The binder, an antibody Fv, covered a surface of the cell division protein SepF made up of the N-terminal strand, the acidic loop after it, and the following helix, where aspartates lie beside hydrophobic side chains.

Target sequence: MIVHRAVLDDITGIPDILDWLSDGDIVILEMSRLLTAETELKMAVDKIQSFVEADMAGEVIRLGQSRLLLLPSTFDISEGESFAY

Starting design: VH: QVQLVQSGAEVKKPGASVKVSCRASGYTRTISKISWVRQAPGQGLEWMGWIRLKRGIADYSQKLQGRVTMTTDTSTNTVYMELRTLQSDDTAVYYCARMGGGGVKLENEEDPFVWGQGTTVTVSS VL: DVVMTQSPLSLPVTLGQPASISCRSSQSLLKSNGYYALNWFQQGPGQSPRRLIYKASNRASGVPDRFSGSGSGTDFTLKISRVEAEDVGVYYCMQDLGSTYTFGGGTKVEIK

Co-folded model of the target and the binder:
């Protein structure tokens, strides 16, 4: 298992990200280069979210303004209740 | 460090096919898309197509569409390029390459740029 | 397919003098993210190509700062500020705008 710290330059990079996730790897994805390309950013997020959450039952988690944490299905998100902890 | 190692030189007659292999070794988790590029004697570089090592999805130049097929063997990290119906103007050095510019890169690393050593294919009667 | 046209085809140069190579594409190479899908390569005699410039103006690691790329839209230039003996070889531009790639025809740089 590898954690990939990656930078997305454009939507043509998405297949590589999906390959890493299909291998069971984790991806931390920086998308700041797409912030001024609204249509492409939306397309990229939609494609990633559809594959990760719908196709592979993984998780997409925002990390601040410009990053995503992409988790394959072998990981669960810890949901803490603020009153229980 | 990533290396691309190609199969040896081939001599073919017109009408035959050739299949050239390209094995990726080293840290291959960063190599997903491999291009094939050829160079006829005294001529420039001609891009033939690319293939994704893991998924086996390929796209080809319009000129070679229908004559070229690229395949993968993920168990050996190897890609193959087969060119059919060879003619004398297919005589060239054939390279496999990871050329960078793939739309995503690892943070704090330069996008890899790696070429195989080349495979000479000679088509003569 | 995007057609890439290089000029000149042959460029004899004097050591220590500047050199300039032109590349023109049949359509704009501007991507939606503001970058240009234009690369420059150098191929020395008997060698595999090496990358000099990516995204029109970014030098690849290990490339001397005497190399620079510029241009926009359909017109791009590679400049060598002071040619050295090791700069001989054939220079190619390449577009990677979409799913297929295209090389220019090449420019042979020779010392006079």
């Amino acid at each position: 298992m590898i954690v990939h710290r990656a930078v997305l330059d454009d939507i043509t990079g998405i297949p590589d990200i999906l390959d890493w996730l299909s291998d069971g790897d984790i991806v931390i994805l920086e998308m700041s280069r797409l912030l001024t390309a609204e249509t492409e950013l939306k397309m990229a997020v939609d494609k990633i979210q559809s594959f990760v959450e719908a196709d592979m039952a993984g998780e997409v988690i925002r990390l601040g303004q410009s990053r995503l944490l992409l988790l394959p299905s072998t990981f669960d998100i810890s949901e803490g209740e603020s009153f229980a902890y | 460090q990533v290396q691309l190692v190609q199969s040896g030189a081939e001599v073919k007659k017109p009408g035959a096919s050739v299949k050239v292999s390209c094995r990726a070794s080293g840290y291959t988790r960063t190599i997903s898309k491999i291009s094939w590029v050829r160079q006829a004697p005294g001529q420039g570089l001609e891009w033939m197509g690319w293939i994704r090592l893991k998924r086996g999805i390929a796209d080809y130049s319009q000129k070679l569409q229908g004559r070229v097929t690229m395949t993968t063997d993920t168990s050996t990290n190897t890609v193959y390029m087969e060119l059919r119906t060879l003619q004398s103007d297919d005589t060239a050095v054939y390279y496999c390459a990871r050329m960078g510019g793939g739309g995503v890169k690892l943070e704090n690393e330069e996008d890899p740029f790696v070429w195989g050593q080349g495979t000479t294919v000679t088509v003569s009667s | 397919d995007v057609v890439m046209t290089q000029s000149p085809l042959s460029l004899p140069v004097t050591l220590g003098q500047p050199a300039s190579i032109s590349c023109r594409s049949s359509q704009s190479l501007l991507k939606s993210n503001g970058y240009y899908a234009l690369n420059w390569f150098q191929q020395g005699p008997g060698q595999s190509p090496r990358r000099l410039i990516y995204k029109a103006s970014n030098r690849a690691s290990g490339v001397p700062d005497r190399f620079s790329g510029s241009g926009s839209g359909t017109d791009f230039t590679l400049k060598i500020s002071r040619v050295e003996a090791e700069d001989v070889g054939v220079y190619y531009c390449m577009q990677d705008l979409g799913s297929t790639y295209t090389f220019g025809g090449g420019t042979k740089v020779e010392i006079k």

Residues are numbered sequentially along each chain, not by an antibody scheme. All structures and effects on binding came from computational prediction, not measurement.

In the starting model, heavy-chain CDR-H3 paired with the target backbone at Arg5, Val7, Asp9 and Asp10, and set its Val104 among the target's Leu8, Gly13, Asp16, Ile17 and Trp20. CDR-H2 faced the helix aspartates, CDR-H1 reached the start of the strand, and the light chain bordered the acidic loop. Each mutant was made from, and compared with, the best design so far, called the template.

## Mutant 1: light-chain Y35D

Light-chain Y35D had higher predicted affinity than the starting design. In CDR-L1, Tyr35 had packed against the target's Arg33, whereas the aspartate formed a salt bridge with it. That pairing apparently outweighed the lost packing and the new carboxylate's closeness to the target's Asp9. This mutant became the template.

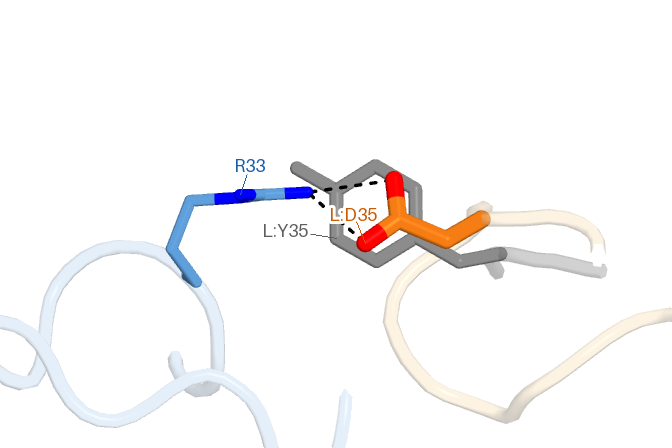
Light-chain Y35D beside the target's Arg33, with the old side chain in gray, the new one in orange and target residues in blue. In every panel, a dashed line is a polar contact in that particular model; the text follows the consensus of the predictions, so the two can differ.

## Mutant 2: heavy-chain K33L

Predicted binding by the heavy-chain K33L mutant trailed that of the template. Neither side chain at this CDR-H1 position touched the target consistently. However, nearby heavy-chain Arg29 lost its backbone hydrogen bond to the target's Trp20 and its salt bridge with Asp25, suggesting that the lysine helped position the loop.

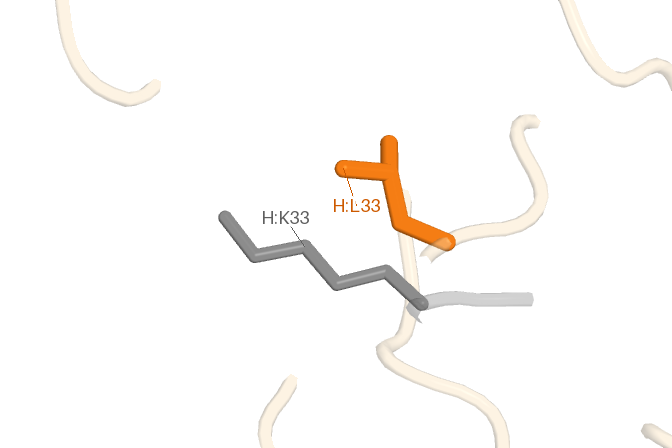
Heavy-chain K33L, with no target residue close enough to be drawn.

## Mutant 3: heavy-chain K105R

With heavy-chain K105R, the modelled association seemed to hold. The arginine kept this CDR-H3 position's backbone hydrogen bond to the target's Val7, and added packing on Val7 and a salt bridge to Asp9. It also lay near the target's Arg33, where repulsion may have offset those additions. The template was unchanged.

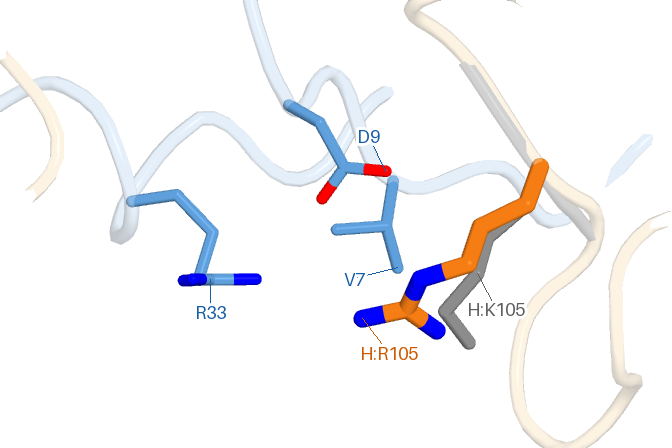
Heavy-chain K105R with the target's Val7, Asp9 and Arg33.

## Mutant 4: heavy-chain G102P

Heavy-chain G102P worsened predicted binding. In CDR-H3, Gly102 had only grazed the target's Thr12, Gly13 and Asp16, while the proline mutant made a backbone hydrogen bond with Gly13. The contacts did not explain the loss, though proline may have restricted a turn that needed glycine's flexibility.

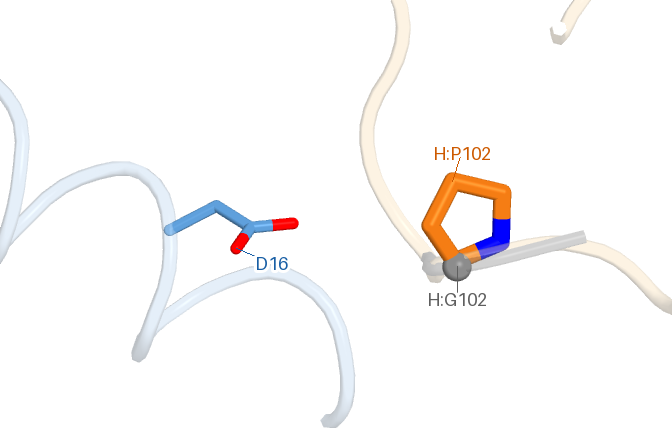
Heavy-chain G102P near the target's Asp16.

## Mutant 5: heavy-chain T30D/E107V

The computed affinity of heavy-chain T30D/E107V probably sank below the template's. Position 30 in CDR-H1 made no lasting target contact as either residue. In CDR-H3, Val107 kept the backbone bond and packing with the target's Arg5, but lost the glutamate's salt bridge to it and packed on Ala6 instead of Val7. Heavy-chain Leu106 gained packing on the target's Trp20. The loss could not be assigned to either change.

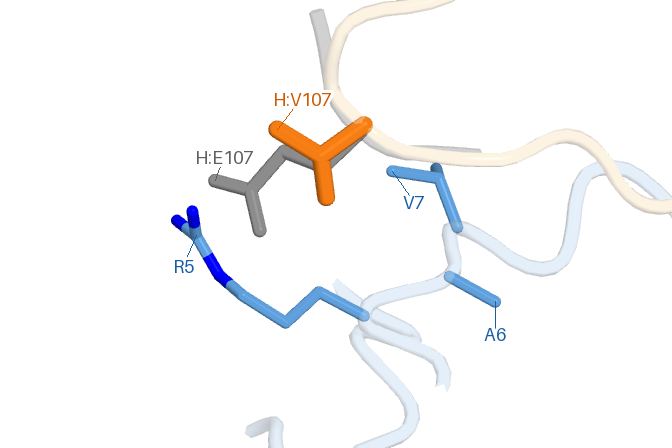
Heavy-chain E107V with the target's Arg5, Ala6 and Val7.

## Mutant 6: heavy-chain T30D/light-chain Y101W

The predicted outcome for heavy-chain T30D/light-chain Y101W was a large loss. Neither position, the latter in CDR-L3, contacted the target steadily before or after, but heavy-chain Arg29 lost its backbone bond to the target's Trp20. An aspartate next door might have disturbed that arginine, or the bulkier tryptophan might have shifted the loops. Both mutants carrying T30D lost ground, but it was never tested alone.

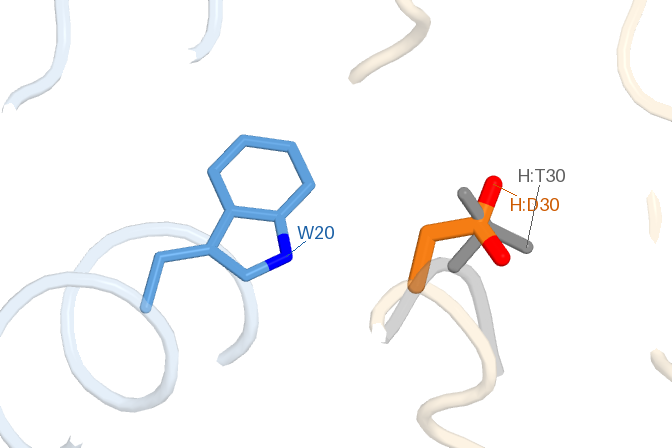
Heavy-chain T30D near the target's Trp20.

## Mutant 7: heavy-chain Y27R

Heavy-chain Y27R had lower predicted affinity than the template. In CDR-H1, Tyr27 had packed on the target's Ile2, and the arginine found no stable partner. An aromatic ring probably suited this hydrophobic spot better than a flexible, charged side chain.

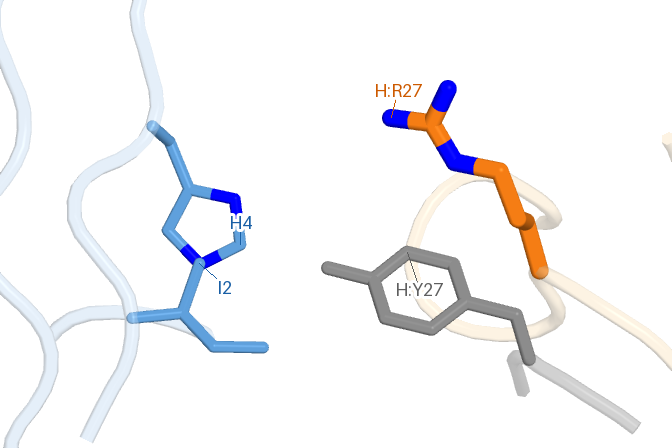
Heavy-chain Y27R with the target's Ile2 and His4.

## Mutant 8: heavy-chain R52K

Modelled binding by heavy-chain R52K fell far behind the template's. From CDR-H2, Arg52 had hydrogen-bonded to the backbone of the target's Thr12, packed on Pro15 and formed a salt bridge with Asp16. Lysine paired with Asp16 and Asp19, and heavy-chain Ser32 gained packing on Asp16, but the Thr12 and Pro15 contacts vanished. Charge alone seemed insufficient: arginine's flat guanidinium can pack and donate hydrogen bonds in several directions at once.

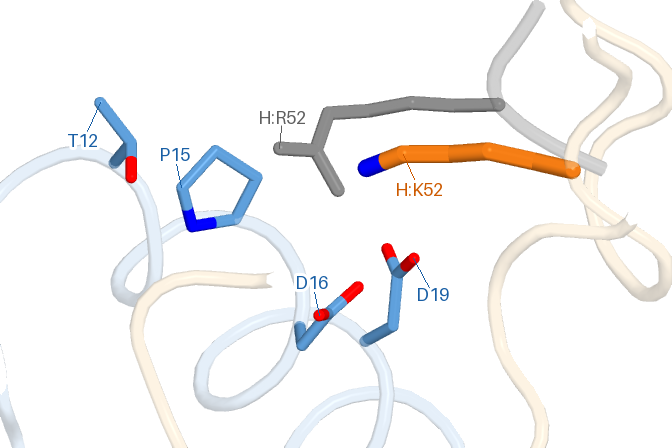
Heavy-chain R52K with the target's Thr12, Pro15, Asp16 and Asp19.

## Mutant 9: light-chain N33W

With light-chain N33W, the predicted association seemed to deteriorate sharply. The CDR-L1 asparagine's hydrogen bond to the backbone of the target's Asp9 gave way to tryptophan packing on Ile11 and Glu40. Light-chain Lys31 also stopped packing on the target's Asp10, and light-chain Lys55 lost its salt bridge to Asp9. The large ring probably displaced the light chain from the acidic loop.

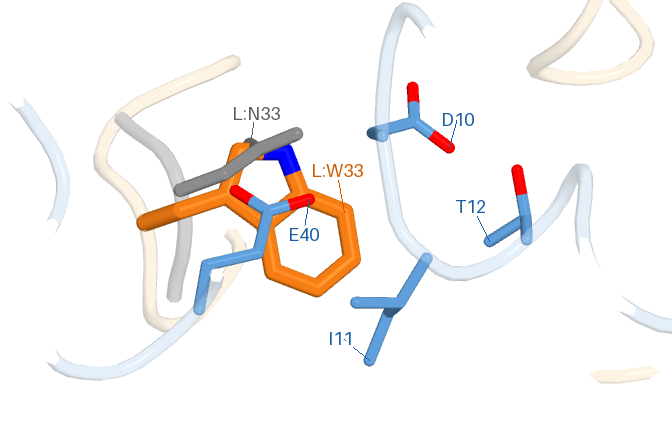
Light-chain N33W with the target's Asp10, Ile11, Thr12 and Glu40, the old binder laid onto the new pose.

## Mutant 10: heavy-chain K105R/light-chain S32A

Under heavy-chain K105R/light-chain S32A, predicted binding held steady. The arginine repeated its contacts from mutant 3. In CDR-L1, alanine gave up the serine's hydrogen bond to the target's Glu40 and merely brushed Ala37 and Glu40. Since K105R alone had been neutral, that bond probably contributed little. Neither change was kept.

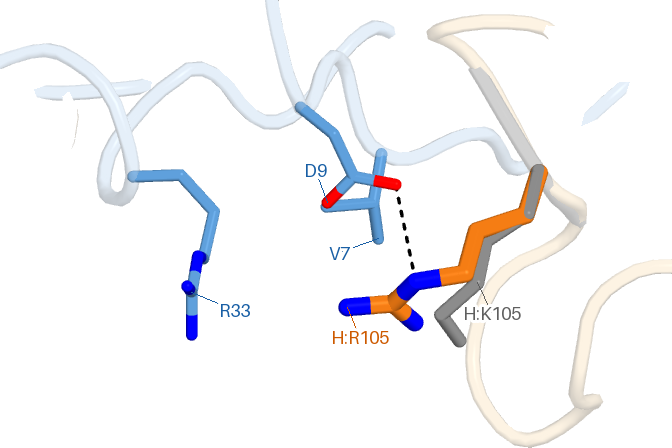
Heavy-chain K105R in this double mutant, with the target's Val7, Asp9 and Arg33.

## Mutant 11: heavy-chain E107A

The computed affinity of heavy-chain E107A probably stayed level with the template's. Alanine retained the backbone bond and packing with the target's Arg5, while losing the salt bridge and the contact with Val7. Heavy-chain Arg29 and Leu106 gained packing on the target's Asp25 and Trp20, respectively. The salt bridge thus looked dispensable, which pointed to valine's branched shape or T30D as the cause in mutant 5. The template kept its glutamate.

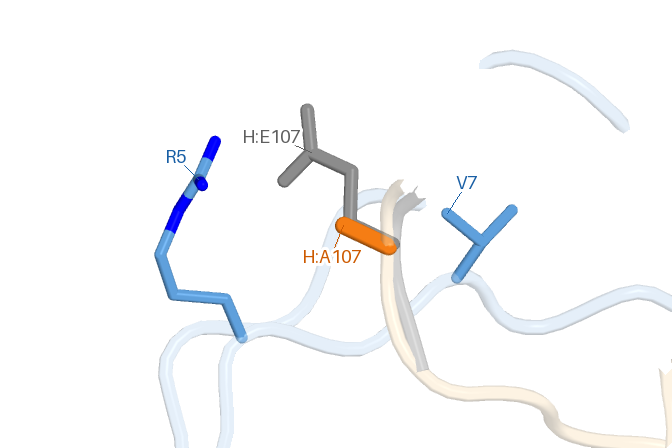
Heavy-chain E107A with the target's Arg5 and Val7.

## Mutant 12: heavy-chain G100N/K105R

Against the template, heavy-chain G100N/K105R came out as a predicted loss. Arg105 again reached the target's Val7 and Asp9, close to Arg33, while CDR-H3 position 100 had no regular contact as glycine or asparagine. Because K105R alone had been neutral, the asparagine was the likelier cause, perhaps through the loop's shape; the contacts gave no explanation.

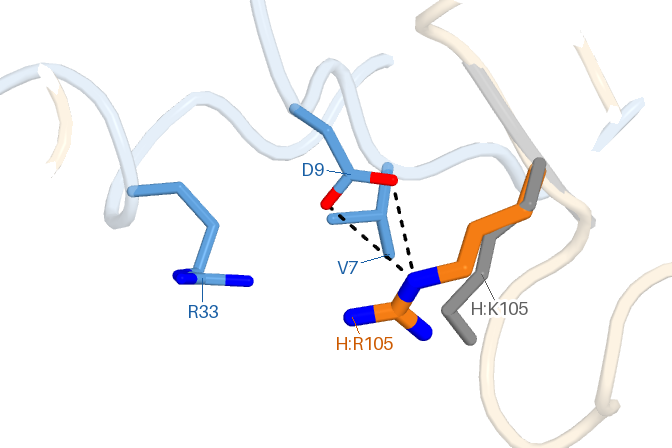
Heavy-chain K105R from the G100N/K105R mutant, with the target's Val7, Asp9 and Arg33.

## Mutant 13: light-chain S32D

Light-chain S32D was similar to the template in predicted affinity. It replaced the hydrogen bond to the target's Glu40 with a nearby like charge, while heavy-chain Arg29 gained packing on the target's His4. Tolerance of both alanine and aspartate suggested that this CDR-L1 position mattered little. The serine stayed.

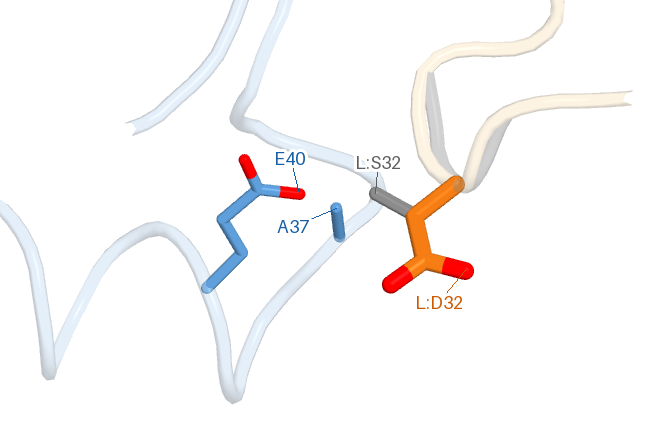
Light-chain S32D with the target's Ala37 and Glu40.

## Mutant 14: heavy-chain K54H

Predicted binding by heavy-chain K54H fell short of the template's. In CDR-H2, Lys54 had packed on the target's Asp19 and formed a salt bridge with Asp23, whereas histidine scarcely reached Asp23. Being shorter and mostly uncharged, it was probably a poorer match for this acidic face of the helix.

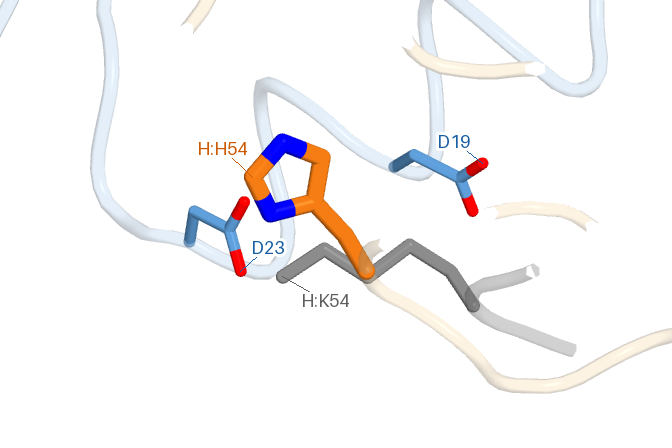
Heavy-chain K54H with the target's Asp19 and Asp23.

## Mutant 15: heavy-chain G103D

With heavy-chain G103D, the modelled association seemed to deteriorate severely. The backbone of Gly103 in CDR-H3 had hydrogen-bonded to that of the target's Asp9 and Asp10. The mutant could not be placed with confidence, so its contacts were unknown. Crowding and repulsion from the acidic loop were both plausible causes.

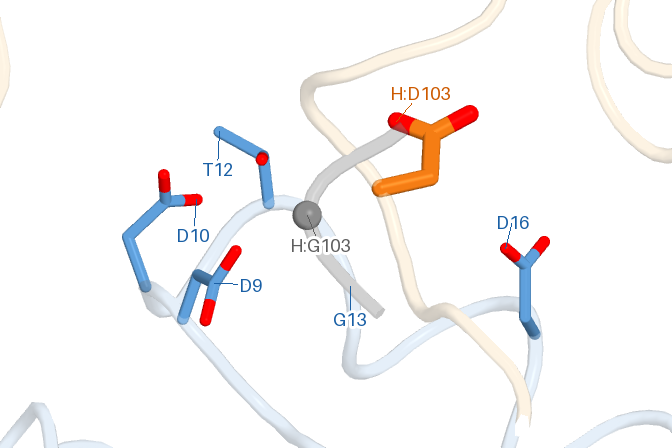
Heavy-chain G103D with the target's Asp9, Asp10, Thr12, Gly13 and Asp16.

## Mutant 16: heavy-chain G101S/K105R

Heavy-chain G101S/K105R improved predicted binding. In CDR-H3, Ser101 lightly touched the target's Asp10, where glycine had made no steady contact. Arg105 kept the backbone bond to the target's Val7, packed on Val7 and Asp9, and formed a salt bridge with Asp9, still close to Arg33. Light-chain Lys55 lost its own bridge to Asp9. As K105R alone had been neutral, the serine may have steadied the loop or helped seat the arginine, but it was not tested separately. Both changes were carried forward.

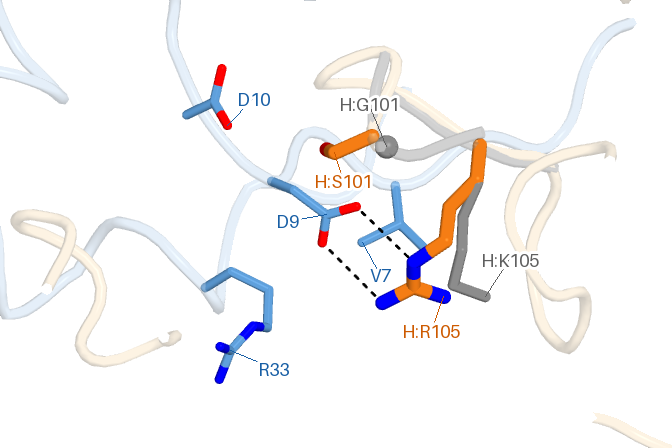
Heavy-chain G101S/K105R with the target's Val7, Asp9, Asp10 and Arg33.

## The resulting design

The best design overall combined light-chain Y35D with heavy-chain G101S/K105R. It was predicted to bind far better than the starting design, with a confidently modelled interface.

Final design: VH: QVQLVQSGAEVKKPGASVKVSCRASGYTRTISKISWVRQAPGQGLEWMGWIRLKRGIADYSQKLQGRVTMTTDTSTNTVYMELRTLQSDDTAVYYCARMGSGGVRLENEEDPFVWGQGTTVTVSS VL: DVVMTQSPLSLPVTLGQPASISCRSSQSLLKSNGDYALNWFQQGPGQSPRRLIYKASNRASGVPDRFSGSGSGTDFTLKISRVEAEDVGVYYCMQDLGSTYTFGGGTKVEIK

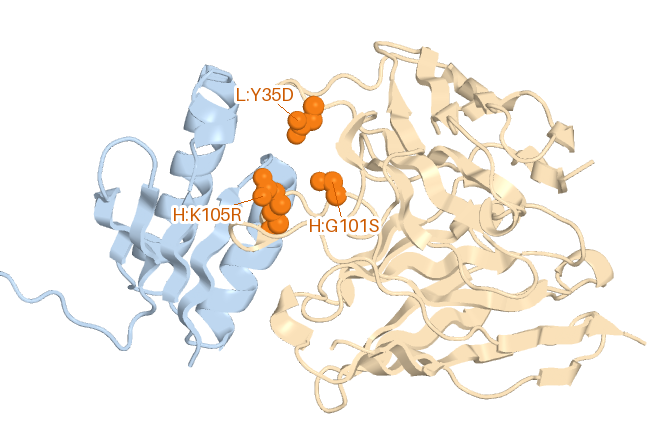
The final complex, with the target in pale blue, the binder in pale orange and side chains that differ from the start as orange spheres.

## What the predictions favored

The predictions favored a CDR-H3 that paired with the target's strand and acidic loop through its backbone, with glycines at heavy-chain positions 100, 102 and 103, and Ser101 together with Arg105. Heavy-chain Val104 filled the hydrophobic patch around the target's Leu8, Ile17 and Trp20, though it was never varied.

The acidic helix was best met by long, positive side chains: arginine specifically at heavy-chain 52, and lysine over histidine at 54. Heavy-chain Arg29 and Arg55, also unvaried, paired with the target's Asp25 and Asp19. In CDR-H1, Tyr27 and Lys33 were preferred to their replacements. On the light chain, the models favored aspartate at 35, opposite the target's Arg33, and the small, polar Asn33 against the acidic loop. Light-chain 32 was permissive, and heavy-chain 107 accepted alanine.

The predictions argued against bulk or negative charge pressed directly onto the target's Asp9–Asp10 loop, against proline at heavy-chain 102, and against assuming that a residue without target contacts was free to change.